The target is large ribosomal subunit protein uL22 from Rhabditida, possibly one domain of it.

Target sequence: MGKIHYSKQPENSTKSCKARGSDLRVHFKNTHETAQAIKHMPLKRAIRFLENVKEKKEIVPFRKFNHRVGRKAQTKAWGHTQGRWPKKSAEFLLQLLRLVIF

Starting nanobody, numbered sequentially along the chain: QVQLQESGGGLVQAGGSLRLSCTVSGRISGNSAMGWFRQAAGKGREFVAAMIWEFGLAYHTDSVKGRFTISKDSAKNTMYLQMNSLKPEDTAVYYCAHLSRLAPLRRPENYDNWGQGTQVTVSS

Predicted starting complex, target first:
């Protein structure tokens, strides 16, 4: 239960959601790109891919949120130039797949 | 709170295709899932497919894999089930359902909102 704790703000619950949304948006961009990479993979391949991303053996191409994302040789397998290895997003999606599918 | 309405069911010959639609009223949160279930006469509700909404991650039961495809149109707030190569054993009432928190997607008891269902009948 690793919820983010924020100091009480003078703003209403909408601001509280916005602050949480700001932290979620940082993880969201990486997680969005990672989810898009596995979207059409069979489940077993998606799991293996996510494990390999954590070890930098396979790369996540960054197509939508690619501002200041470096070019990497591994993205050639995707026909792309920019990518990262978002370990936290890969771990999150791996846990999600194991929890809600199995 | 969301409300769900299925459409697109009907009578079709074996080998044919149908596309079911599930129109969702209300906002679907990113931490939710949408699913398709079916119920044949005298049987319980069987998992067909589900999608984790925010990321469009989809899962299908083995008996429909390769024939059925769950998809969405976020702009129209609508989920689809494309059903190809239909077989008589696919005959059932098809339901769409909403799961407001992520939990095991294959268990109908985890879903908190259901549509009325749409009949799909596949004749030989």
């Amino acid at each position: 239960m690793g919820k983010i704790h924020y100091s009480k703000q003078p703003e209403n619950s909408t601001k509280s959601c916005k602050a949480r949304g700001s932290d979620l948006r940082v993880h969201f961009k990486n997680t969005h790109e990672t989810a898009q990479a596995i979207k059409h993979m069979p489940l077993k391949r998606a799991i293996r891919f996510l494990e390999n991303v954590k070890e930098k053996k396979e790369i996540v191409p960054f197509r939508k949120f690619n501002h200041r994302v470096g070019r990497k040789a591994q993205t050639k397998a995707w026909g792309h130039t920019q990518g990262r290895w978002p370990k936290k997003s890969a771990e999150f999606l791996l846990q999600l797949l194991r929890l809600v599918i199995f | 709170q969301v409300q769900l309405q299925e459409s697109g069911g009907g009578l079709v010959q074996a080998g044919g295709s149908l596309r079911l639609s599930c129109t969702v009223s209300g906002r679907i949160s990113g931490n939710s899932a949408m699913g398709w279930f079916r119920q044949a006469a005298g049987k319980g509700r069987e998992f067909v497919a589900a999608m984790i909404w925010e990321f469009g991650l989809a899962y299908h039961t083995d008996s429909v894999k390769g024939r059925f495809t769950i998809s969405k149109d976020s702009a129209k707030n609508t989920m689809y089930l494309q059903m190809n190569s239909l077989k008589p054993e696919d005959t059932a009432v098809y339901y769409c359902a909403h799961l407001s928190r992520l939990a095991p997607l294959r268990r109908p008891e985890n879903y908190d909102n259901w549509g009325q269902g749409t009949q799909v009948t596949v004749s030989s």

All structures, and all verdicts on whether a substitution helps, harms or maintains binding, are computed rather than measured.

Problem: The starting nanobody is the first template. What does F55T, in CDR2, do?

Solution: The variant ranks far worse. Binder F55 rests against the target's helical residues T31 and A35, and with threonine no reliable complex is predicted. A small polar side chain probably cannot cover the same surface.

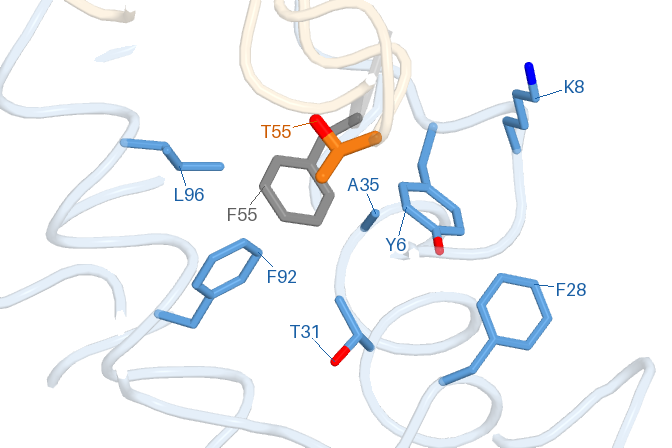
F55T near target T31 and A35, with the old side chain gray, the new one orange and target residues blue. Only one of the repeated predictions is pictured each time, with dashes for its possible hydrogen bonds; only those that persist from model to model count as bonds in the text.

Problem: How does I52D+L57F, also in CDR2, fare?

Solution: It ranks far worse. In the template, I52 meets target L96 and L57 meets target A35 and I38, but the variant cannot be placed with confidence. A charge beside leucine is plausibly costly, though the bulkier residue 57 may also contribute.

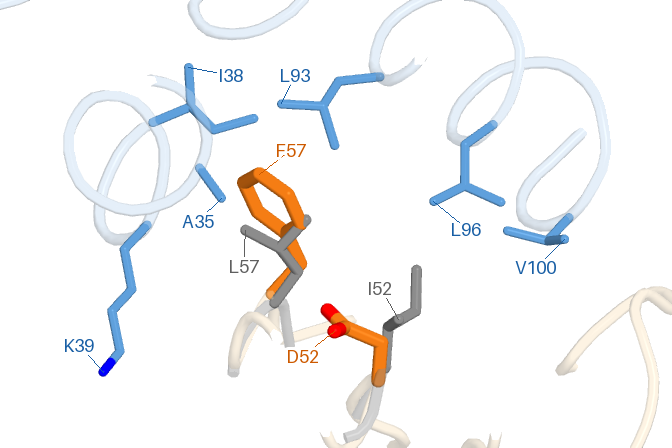
I52D+L57F laid onto the template's pose, near target A35, I38 and L96.

Problem: What follows from R106G in CDR3?

Solution: The ranking is worse. Binder R106 only grazes target I101, yet glycine leaves the pose uncertain. So faint a contact does not explain the loss.

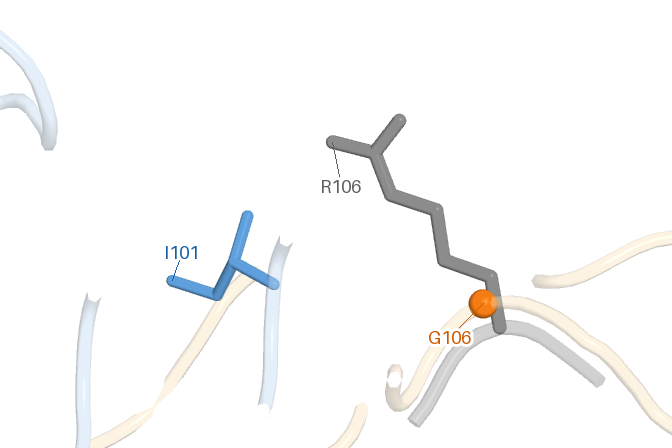
R106G beside target I101.

Problem: Where does F55I rank?

Solution: Far worse than the template. No dependable pose replaces the ring's packing on target T31 and A35. Since isoleucine is also hydrophobic, the ring's size or flat shape seems to matter.

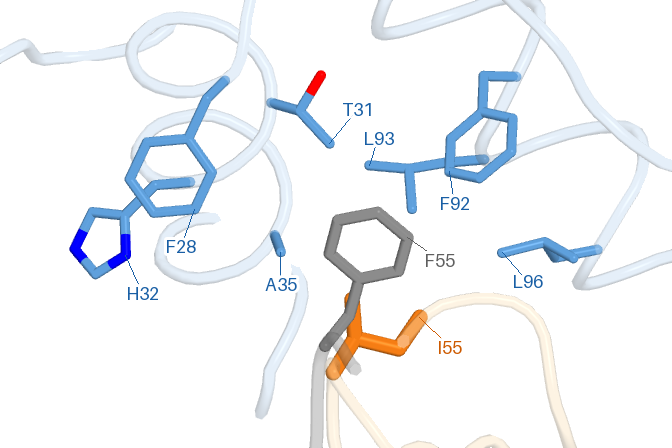
F55I near target T31, H32 and A35.

Problem: What happens with F55V+L102R, spanning CDR2 and CDR3?

Solution: This pair ranks worse. It removes the ring from target T31 and A35 and charges a side chain that lay against target L96, and the modelled placement becomes unreliable. Either change could be responsible.

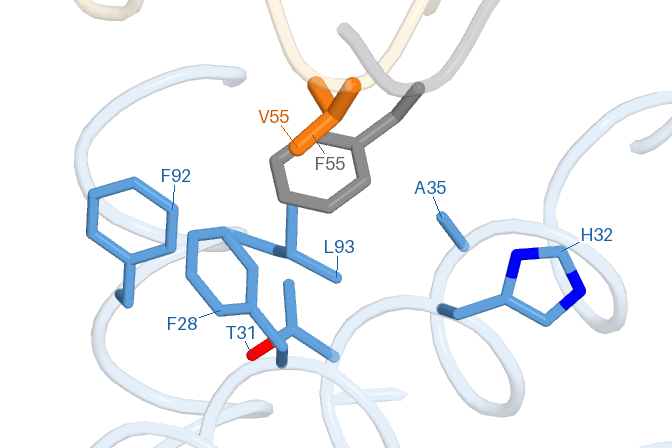
F55V near target T31 and A35.

Problem: How does R106I compare with the template?

Solution: It ranks worse. A faint contact with target I101 gives way to one with V100, and binder R107 gains a hydrogen bond to the backbone of target F102. These contacts do not account for the decline.

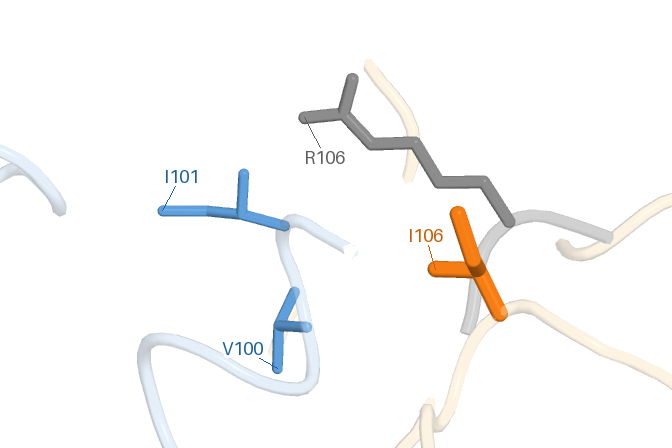
R106I beside target V100 and I101.

Problem: What is the effect of P104T in CDR3?

Solution: The variant ranks better and becomes the template. Proline only skims target L99 and V100, whereas threonine hydrogen-bonds to the backbone of target F102. Unlike proline, threonine can donate hydrogen bonds, which may suit this loop residue just beyond the helix.

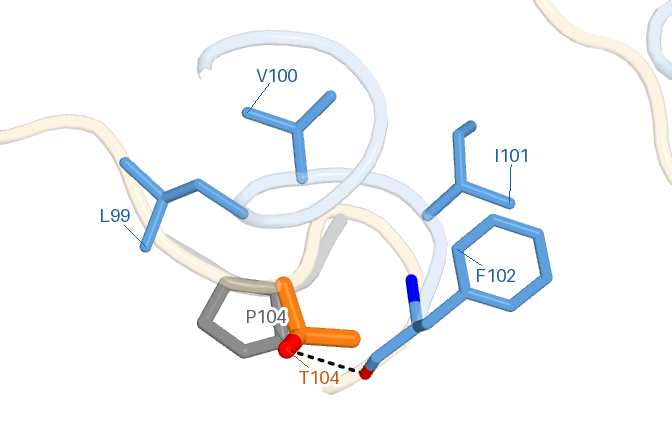
P104T near target L99, V100 and F102.

Problem: How does G56L, in CDR2, rank?

Solution: Worse. Glycine brushes target K39, and leucine makes only light contact with target Q36 and K39. The binder shifts, parting its F55 from target H32 and its L57 from target K39. Leucine apparently gains little among these polar residues while disturbing its neighbours.

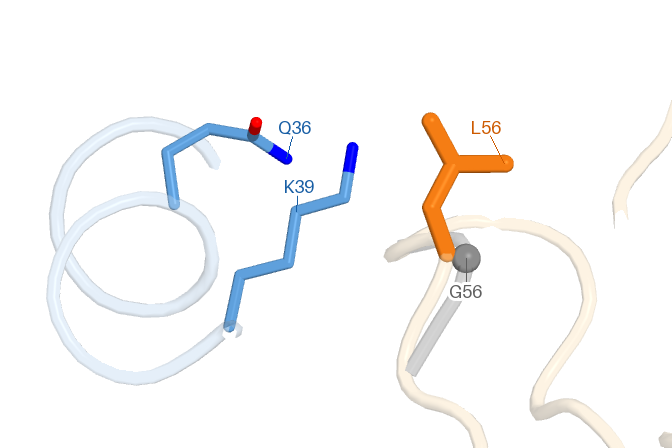
G56L beside target Q36 and K39.

Problem: What comes of I52W+L57W+A103N+L105W?

Solution: The result ranks far worse. Binder W52 extends beyond target L96 to T31, F92 and L93, binder W57 trades target A35 for L97, and binder W105 adds target L96. Binder N103 stays peripheral. However, the pose moves, and target V100 loses its backbone bond to binder residue 105 and its packing with binder L102, despite gaining other partners. Three tryptophans may be too bulky to preserve the fit.

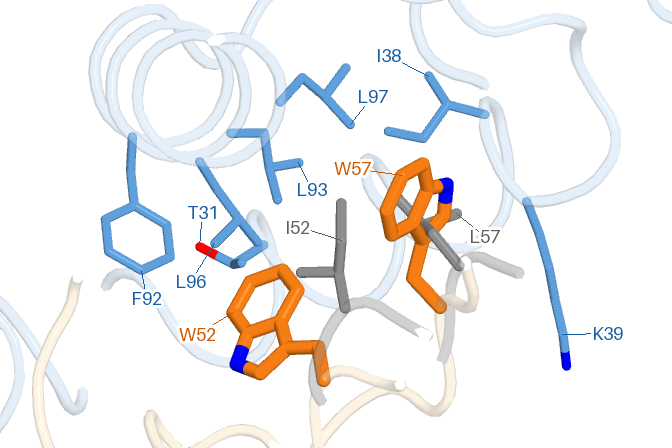
I52W+L57W near target I38, F92, L93, L96 and L97.

Problem: How does E54Q+F55V+L102D+L105M perform?

Solution: It ranks far worse, with no trustworthy pose. In the template, E54 lies on target F28, F55 on target T31, H32, A35 and F92, and both leucines on target V100. Losing the ring and placing aspartate by a nonpolar surface are likely causes, though neither is isolated here.

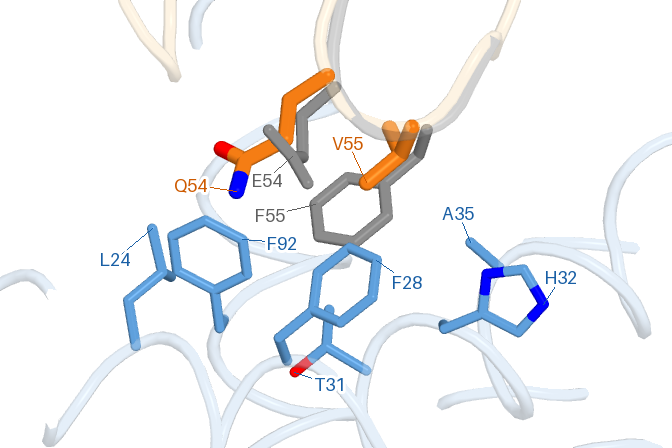
E54Q+F55V laid onto the template's pose, near target F28, T31 and A35.

Problem: What does N31L+G56E, in CDR1 and CDR2, do?

Solution: It ranks better, and both substitutions are carried forward. Binder residue 31, previously without a steady contact, now packs against target K3 and F92, while binder E56 forms a salt bridge with target K39. Leucine suits an aromatic partner and glutamate complements lysine, but this variant cannot divide the credit.

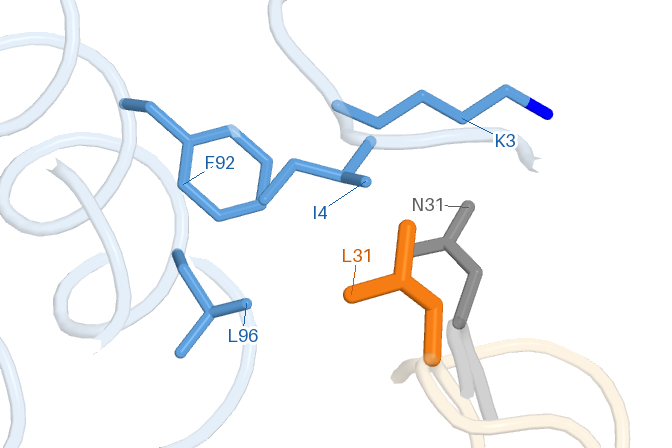
N31L near target K3 and F92.

Problem: Where does Y59F+A103N+T104K+R106S land?

Solution: Ranking better, it becomes the new template. Binder F59, in CDR2, keeps the packing on target L97 and I101, which apparently needs no hydroxyl, and binder N103 still only grazes target L99 and V100. The pose shifts, and binder K104 lies against target F102 instead of bonding to its backbone. Binder S106 loses the bond that arginine had come to make with the backbone of target I101. The contacts do not clearly explain the gain.

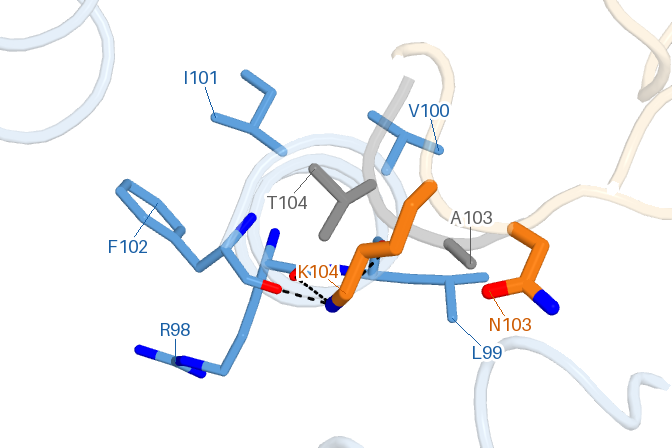
A103N+T104K near target L99, V100 and F102.

Problem: What is the outcome of F55H+L105V?

Solution: The variant ranks worse. Binder V105 retains both the backbone bond and the packing with target V100. Histidine keeps target T31 and A35 but loses H32 and the bond to Q36, and binder L31 leaves target F92 as the pose moves. The smaller, more polar ring is the likelier cause.

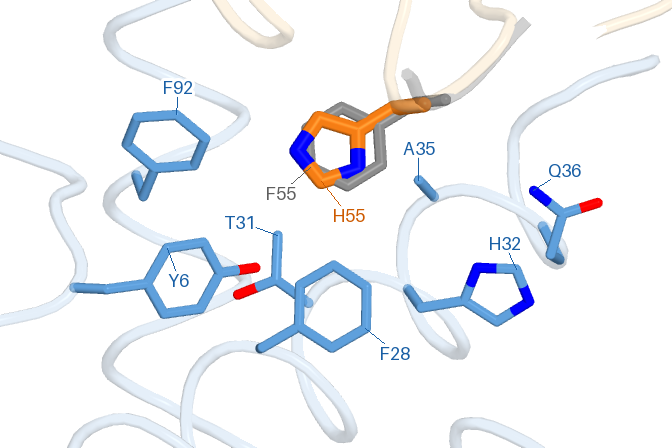
F55H near target T31, H32, A35 and Q36.

Problem: What happens when E56G+N103A restores two starting residues?

Solution: The ranking is about the same, and the template stays. The salt bridge to target K39 disappears, residue 103 of the binder remains marginal, and in a shifted pose binder K104 gains a backbone-to-backbone bond with target L99. Either the bridge contributes little or the other changes offset its loss.

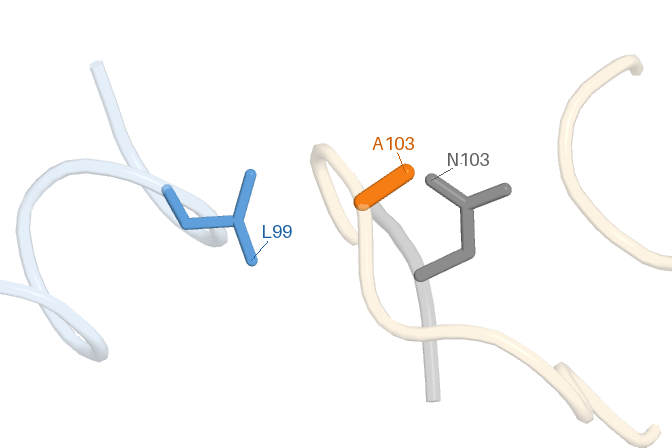
N103A beside target L99.

Problem: How does F55I+E56R+L57V+N103L fare?

Solution: It ranks far worse, and no convincing complex emerges. Binder residues 55 and 57, which cover the target helix from T31 to K39, both shrink, and arginine puts a like charge where glutamate paired with target K39. F55I, already damaging alone, may be enough to explain this.

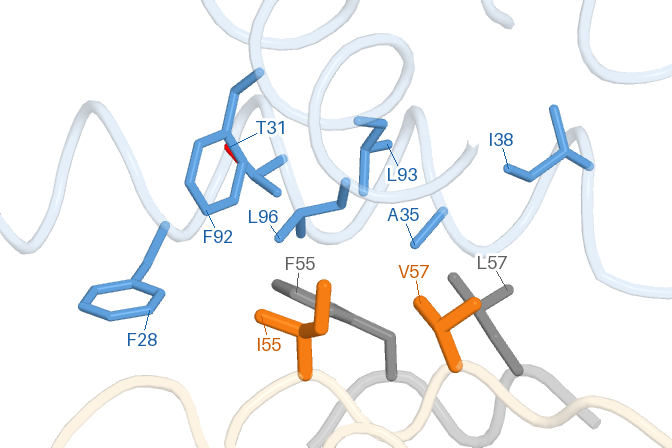
F55I+L57V near target T31, A35 and I38.

Problem: What do two tyrosines, L31Y+N103Y, do?

Solution: They make the ranking far worse. Binder Y31 meets target F92 as leucine did, and binder Y103 brushes only target V100. The pose changes, perhaps to accommodate the larger rings, but the contacts do not explain so large a drop.

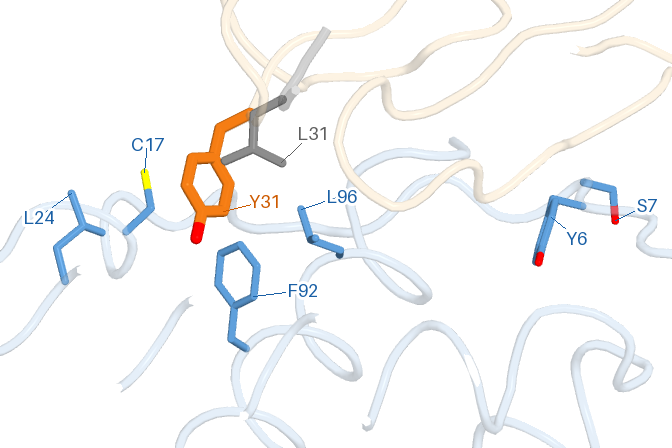
L31Y near target Y6, F92 and L96.

Problem: How does F55V+L102F rank?

Solution: Far worse. Binder F102 adds target F92 to the contacts with L96 and V100, but binder V55 holds only target T31. The nanobody shifts, and its E56 and L57 both lose target K39. A ring in CDR3 seems unable to make up for the one removed from CDR2.

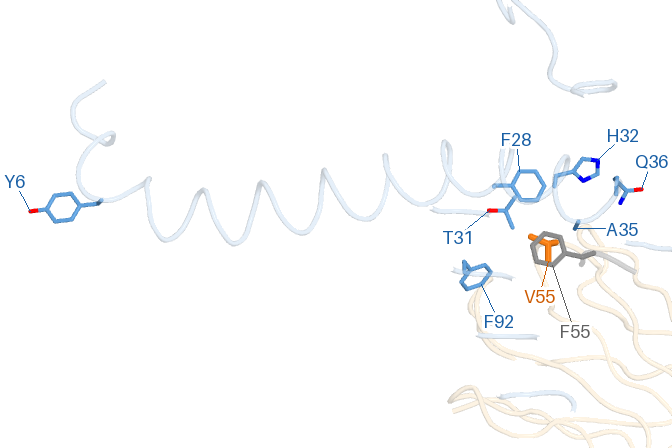
F55V near target T31, H32, A35 and Q36.

The best design overall carries N31L+G56E+Y59F+A103N+P104K+R106S. It ranks far better than the start, and its interface is predicted with confidence.

Final sequence: QVQLQESGGGLVQAGGSLRLSCTVSGRISGLSAMGWFRQAAGKGREFVAAMIWEFELAFHTDSVKGRFTISKDSAKNTMYLQMNSLKPEDTAVYYCAHLSRLNKLSRPENYDNWGQGTQVTVSS

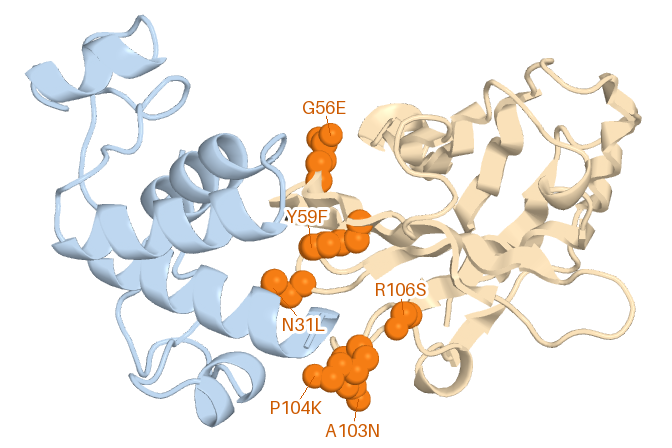
The final complex, with the target pale blue, the binder pale orange and side chains that differ from the start as orange spheres.

The predictions favor a binder that covers the target's helices with closely fitted hydrophobic side chains. The clearest preference is for phenylalanine at binder position 55, against target T31, H32 and A35, since every variant replacing it ranks worse. Around it, binder L31 meets target F92, E54 meets target F28, L57 meets target A35, I38 and K39, and an aromatic residue 59 meets target L97 and I101. In CDR3, L102 covers target L96 and V100, and L105 bonds backbone to backbone with target V100. These supporting positions are changed only in combinations, so their individual needs are less certain.

At the edges, the predictions favor threonine over proline at binder position 104, beside target F102, and lysine serves there in the best design. Binder position 56 accepts glutamate or glycine near target K39. The changes to avoid are smaller side chains at 55, leucine at 56, and glycine or isoleucine at 106. More tentatively, the predictions also disfavor charges at binder positions 52 and 102 and the addition of several large rings at once.